# Redesigning a minibinder against a transthyretin-like protein

The target was a transthyretin-like family protein from Strongyloidea, possibly a single domain of it: MRPVVTVLLTISTAFTCDLTAKLLSESNEPVWAQFLFHNGTESPVYEFKSKDSNHTVNIMGSPCNMKPTVLKSYKEKPGRDSKPLGESSAFIEGVGMLDYQIYANSPPRMGMRLGVSCGFGDCGARG

The starting minibinder was: QRRGANVRENPDYYKESMTMAVEKMKRRGIKRFRLVLVYDDDDSDGKEPSVEYVDYEVDEFDFEEVLKEDKYSRINIYPLPDN

Predicted structure:
């Protein structure tokens, strides 16, 4: 007997993941952030000089959700061995945009998502 | 400030963000997407919010028409695969 399986006969069109991440500082003091992307590469270190400082970062892959996308934040400009203030780690995928808030004394938080799914991790609050 | 938490609080941000997301979908060859529309009914005190789903062709979508309703607390979209 074999239930089998057969899965699957529904084939979805696979999309190349194409995300725009908008990072916004909620801190009146300087803070820094850097992504470790799902493919193991690191973004530049982004500096946020004051509240409402922002950066826009593109994330692409085929797929993006086999490893987490990690955003780390720092209270001082990071060097090679710097300890992050905190991090947001999540498995994300899709075609669209999402935002993150960066804080002076707590980990970054993921905010709004449009066209972006989050399967595991720090997916943020819905409001 | 919770940016993007409520459409009525940040309508221009939602319009800009949604426009960008749909344009990305077009560039990736996505033909259709699904809107998830969340709103409170007049008599929804103490009830869960209403959720509606509407499917659109990316080439025929008009986000301004959606925002004219001015009743949604949250809006999301999902790309739909071709069958």
């Amino acid at each position: 007997m074999r239930p089998v399986v057969t899965v699957l006969l529904t084939i979805s069109t696979a999309f190349t993941c194409d995300l725009t991440a908008k990072l916004l500082s909620e801190s009146n003091e300087p803070v820094w952030a850097q992504f470790l992307f799902h493919n193991g590469t690191e973004s530049p270190v982004y500096e946020f000089k004051s509240k409402d400082s922002n950066h826009t970062v593109n994330i692409m892959g085929s797929p993006c959700n086999m490893k987490p996308t990690v955003l780390k934040s720092y209270k001082e400009k990071p060097g090679r061995d710097s300890k992050p203030l905190g991090e947001s780690s999540a498995f994300i995928e899709g075609v669209g945009m999402l935002d993150y808030q960066i804080y002076a004394n707590s980990p970054p938080r993921m905010g709004m998502r449009l066209g972006v799914s989050c399967g595991f991790g720090d997916c943020g609050a819905r409001g | 400030q919770r940016r993007g938490a409520n459409v009525r609080e940040n309508p221009d941000y939602y319009k800009e963000s949604m426009t960008m997301a749909v344009e990305k979908m077009k560039r990736r060859g996505i033909k259709r997407f699904r809107l998830v529309l969340v709103y409170d009914d007049d008599d929804s005190d103490g009830k869960e919010p209403s959720v509606e789903y509407v499917d659109y062709e990316v080439d025929e979508f008009d986000f301004e028409e959606v925002l004219k309703e001015d009743k949604y607390s949250r809006i999301n979209i999902y790309p739909l695969p071709d069958n």

All structures and binding changes described here were computed predictions, not laboratory measurements.

Round 1. The replacements R3H and R28F were made together in the binder. R3 had rested on target L24 from a loop, while R28, on the first helix, had formed a salt bridge with target D18. The modelled interface deteriorated sharply, and the binder could no longer be placed reliably. Phenylalanine may have been a poor neighbor for the acidic D18, though either replacement could have been responsible.

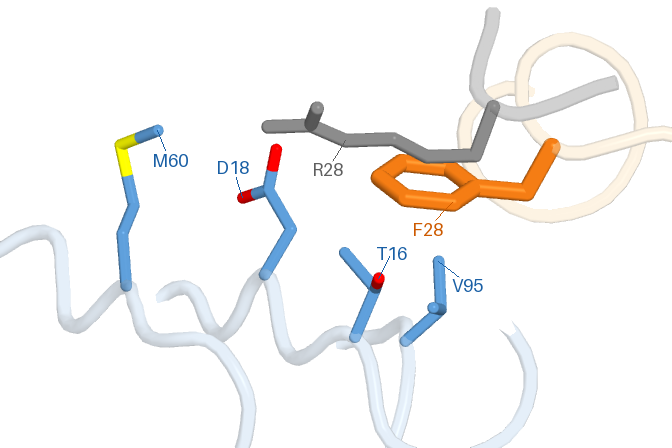
R28F near target T16, D18 and V95, with the old side chain in gray, the new one in orange and target residues in blue. Here and below, any dashes link polar atoms that lie close in one sampled model; the text follows the consensus of the predictions, so the two can differ.

Round 2. K24P and M25Y changed adjacent residues in the binder's first helix. K24 had paired with target D18, hydrogen-bonded to T20 and lain against V95 and G96, while M25 had touched target V95. The variant was predicted to bind far more weakly, with no dependable arrangement of the chains. Proline can bend a helix and tyrosine needs more room than methionine, but this round could not separate their effects.

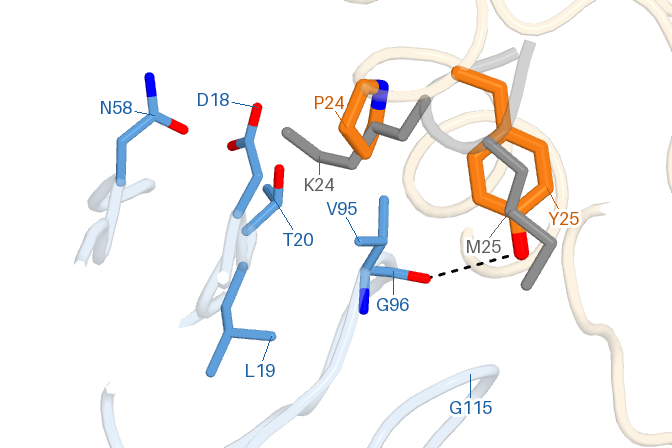
K24P and M25Y beside target D18, T20, V95 and G96.

Round 3. S17V altered a small helix residue that had sat against target M97 and M112. This replacement alone was predicted to destabilize the complex severely, leaving the binder's position uncertain. Valine might seem a natural partner for methionines, but it is bulkier than serine, and the helix may have lain too close to the target's strands to admit it.

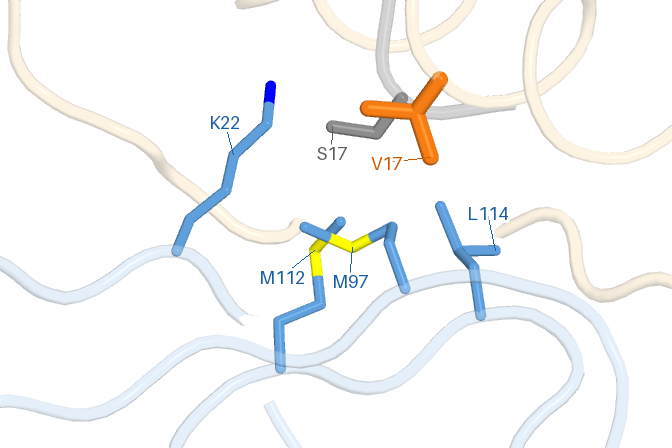
S17V among target K22, M97, M112 and L114.

Round 4. Q1D put an acid at the binder's N-terminus, where glutamine had only grazed target E26. The modelled interface was essentially unchanged. The aspartate brushed target L24 instead, suggesting that this position was too peripheral to matter much. The starting design remained the parent sequence.

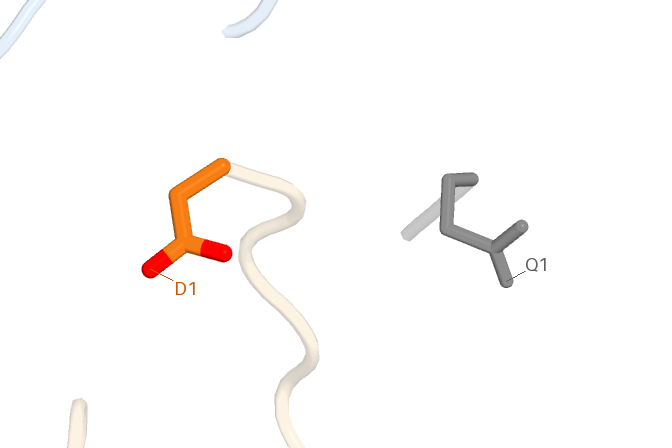
Q1D, with the old binder overlaid on the new pose and no target residue near enough to draw.

Round 5. R3F, Y13M and R74F were combined. Binder R3 had touched target L24, helix residue Y13 had hydrogen-bonded to target D99 and leaned on M112, and R74, on the third strand, had lain against the like-charged target R126. Predicted binding became much weaker, and no convincing complex emerged. Methionine cannot reproduce tyrosine's hydrogen bond, which was one possible cause among the three changes.

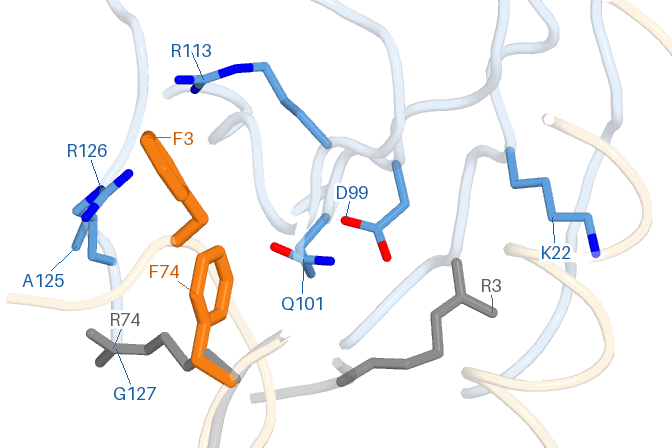
R3F and R74F overlaid on the earlier pose, with target D99, Q101, R126 and G127.

Round 6. This round brought together R3P, K24N and I77L. Binder R3 had contacted target L24, and K24 had bridged to target D18. I77, on the third strand, had packed against target L114 and shared a backbone hydrogen bond with G115. The modelled interface deteriorated badly, losing any well-defined orientation. Leucine favors strands less than isoleucine does and may have loosened that backbone pairing, although its effect was not isolated.

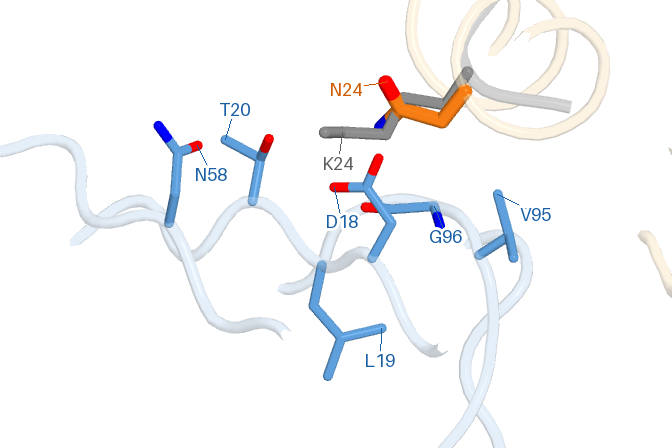
K24N overlaid on the earlier pose, near target D18, T20 and V95.

Round 7. K24L was tested alone, replacing the binder lysine that had reached target D18, T20, V95 and G96. It was predicted to destabilize the complex greatly, and the model found no trustworthy placement. A bulky, branched hydrocarbon may have fitted poorly beside the polar D18 and T20. That did not establish that the position required a charge.

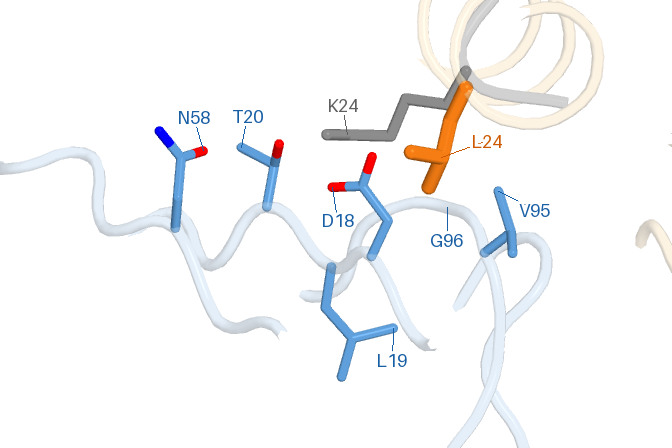
K24L overlaid on the earlier pose, facing target D18, T20, V95 and G96.

Round 8. G4L added a side chain to the binder's N-terminal loop, where glycine had scarcely reached target M112. Predicted binding stayed about level. L4 settled against target Q101 and binder M20 picked up target M97, but binder S17 and M25 lost touch with target M97 and V95, respectively. These gains and losses may have cancelled out, and the replacement was not kept.

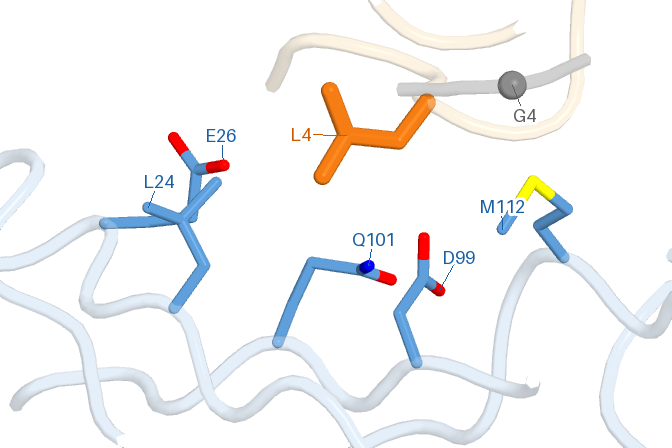
G4L near target L24, Q101 and M112.

Round 9. M25T shortened the helix residue that had rested on target V95. A large deterioration of the modelled interface followed, with the docking left unresolved. Threonine is short, polar and less comfortable in a helix, so it probably could not match methionine's flexible fit against this hydrophobic spot.

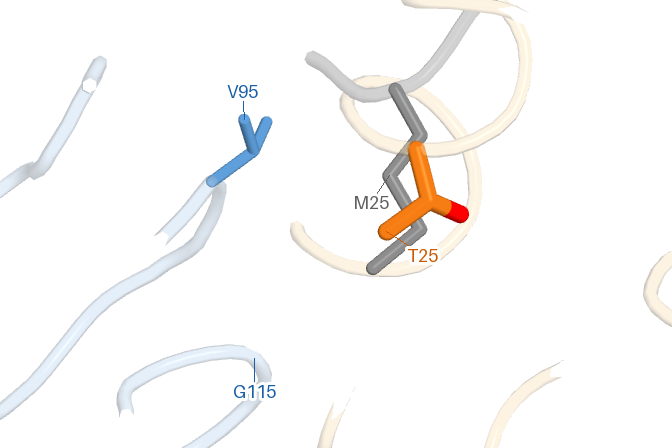
M25T with target V95 and G115.

Round 10. K24P was made by itself, again removing the binder lysine's salt bridge to target D18 and hydrogen bond to T20. The variant was predicted to bind more tightly and became the parent sequence. The binder shifted, with P24 lying against target D18 and G96. Along the helix, E16 formed a salt bridge with target K22, M20 reached target M97 and A21 met target G96, while binder I30 and P79 left target F15. The compact proline may have let the helix reseat in a way that leucine could not. In hindsight, the result of round 2 pointed to M25Y, alone or in combination with the proline.

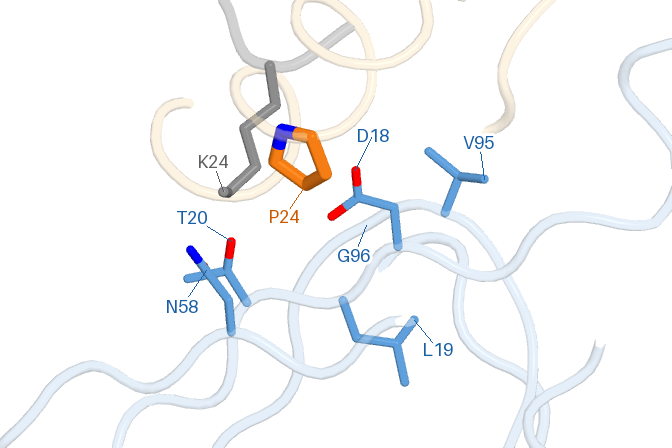
K24P beside target D18, T20, V95 and G96.

Round 11. N76D and N83Q came next. N76, on the binder's third strand, had hydrogen-bonded to the backbone of target G115, whereas the terminal N83 had made no lasting contact. The modelled interface improved, and both replacements entered the parent sequence. D76 kept the hydrogen bond and also touched target G127. Binder R74 reached G127 too, and binder R27 gained a hydrogen bond to target N58. An acid may have suited the area around target R126, and Q83 remained clear of the target, but neither replacement was tested alone.

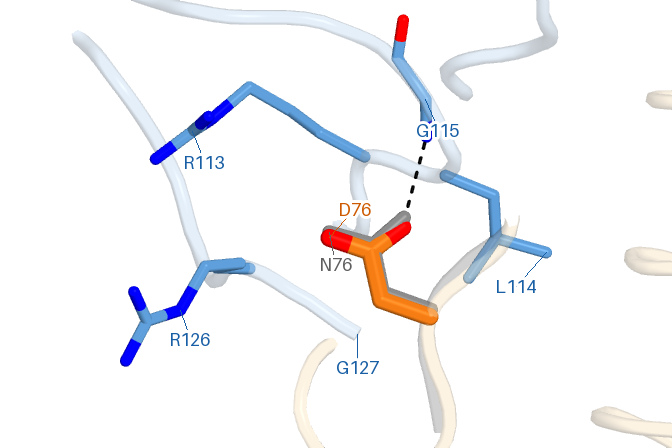
N76D near target L114, G115, R126 and G127.

Round 12. E16Y was paired with I77L. Binder E16 had made the salt bridge to target K22, and I77 had held target L114 and the G115 backbone. The pair was predicted to destabilize the complex heavily, and no credible binding mode remained. Tyrosine removed the charge facing K22, while I77L had also been present in round 6, so both were plausible causes.

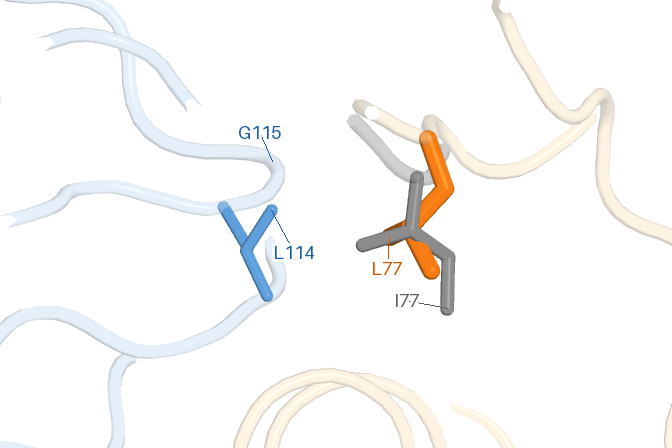
I77L next to target L114 and G115.

Round 13. R27F replaced a helix arginine that had formed a salt bridge with target D18 and a hydrogen bond with N58. The model predicted far weaker binding and could not settle on a position for the binder. Phenylalanine can make neither interaction. With the lysine at binder position 24 gone, R27 had probably become an important partner for D18.

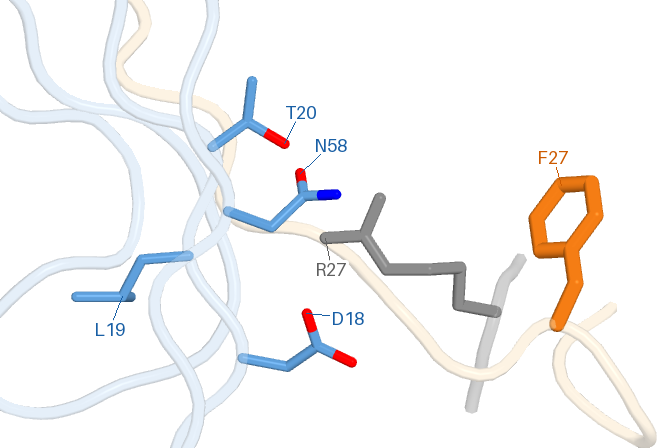
R27F overlaid on the earlier pose, near target D18, T20 and N58.

Round 14. Y14E exchanged a binder helix tyrosine, which had lain on target M112, for an acid. The modelled interface deteriorated drastically, to the point that its geometry was unreliable. The likely reason was that a charged side chain, which prefers water, had displaced an aromatic ring covering a hydrophobic patch.

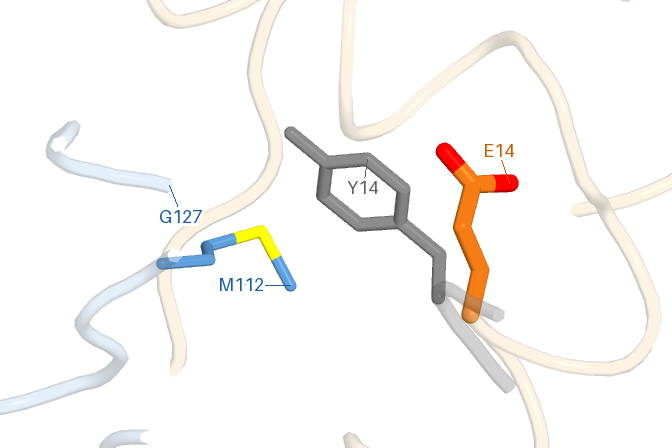
Y14E overlaid on the earlier pose, with target M112 and G127.

Round 15. Y13D and R28H changed opposite ends of the first helix. Binder Y13 had hydrogen-bonded to target D99 and touched M112, and R28 had rested against target T16 and D18. Together they were predicted to destabilize the complex, though it still had a defined structure. D13 made no persistent contact, and binder I77 lost target L114. H28 kept its neighbors and added a hydrogen bond to D18. Position 13 therefore seemed the likelier problem, since a short acid could neither cover M112 nor complement D99.

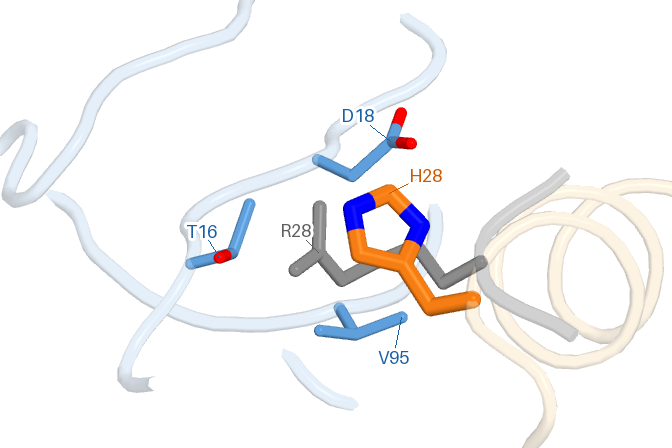
R28H beside target T16, D18 and V95.

Round 16. Q1Y, S17L and M20R were introduced together. Binder Q1 had skimmed target L24 and E26, S17 had touched target M97, and M20 had lain across target K22 and M97. Predicted binding weakened dramatically, leaving the model unsure how the chains met. Leucine may have crowded position 17, as valine seemed to, and arginine may have been repelled by K22. Their separate contributions were unknown.

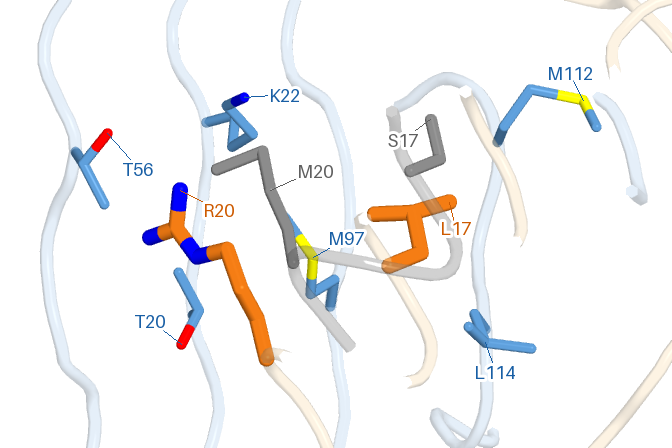
M20R and S17L among target K22, M97, M112 and L114.

Round 17. R3F, D12E and R28Q were applied to the binder. R3 now lay against target Q101 and G111, D12 had no regular partner, and R28 touched target T16 and D18. The combination was predicted to stabilize the complex and was kept. F3 packed against target L24 and Q101, Q28 added a hydrogen bond to D18, and E12 stayed out of contact. Binder Y13 gained target K22, Y14 gained L114 and I30 regained F15, while binder M18 lost target L114. The new ring packing and hydrogen bond may both have helped, but no replacement could be credited individually.

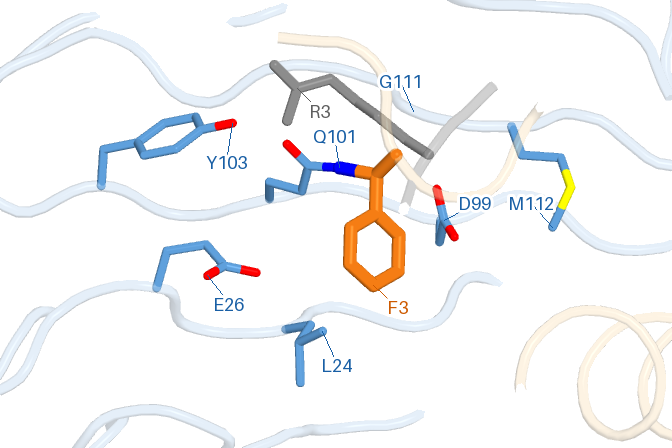
R3F near target L24, Q101, G111 and M112.

The best design came from round 17 and carried R3F, D12E, K24P, R28Q, N76D and N83Q. It had a confidently modelled interface and was predicted to bind far more tightly than the starting design. Its sequence was: QRFGANVRENPEYYKESMTMAVEPMKRQGIKRFRLVLVYDDDDSDGKEPSVEYVDYEVDEFDFEEVLKEDKYSRIDIYPLPDQ

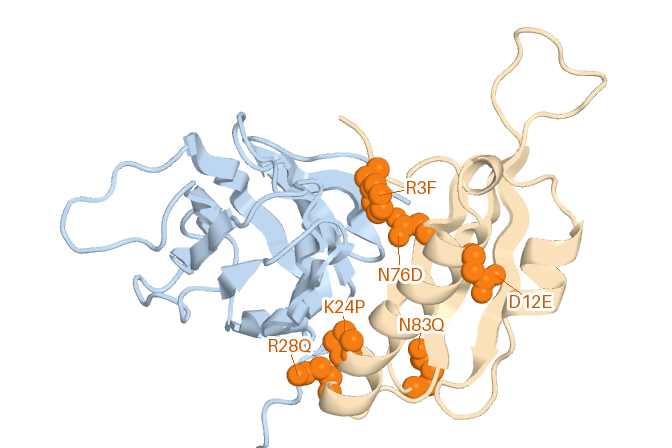
The final complex, with the target in pale blue, the binder in pale orange and side chains that differ from the start as orange spheres.

Overall, the predictions favored a helix fitted closely to the target's M97, M112 and L114. That meant tyrosines at binder positions 13 and 14, the former also bonding to target D99, a small serine at 17, and methionine at 25 against target V95. Proline was preferred at 24, the only replacement predicted to help by itself. Around target D18, the favored partners were arginine at binder position 27 and, with less direct evidence, a hydrogen-bond donor such as glutamine at 28.

The best model also had glutamate at binder position 16 facing target K22, phenylalanine at 3 on target L24, and a strand holding target G115 through D76 and I77. The predictions argued against acids in place of either helix tyrosine, extra bulk at 17, leucine at 24, threonine at 25 and phenylalanine at 27. I77L also looked risky, although it was never tested alone.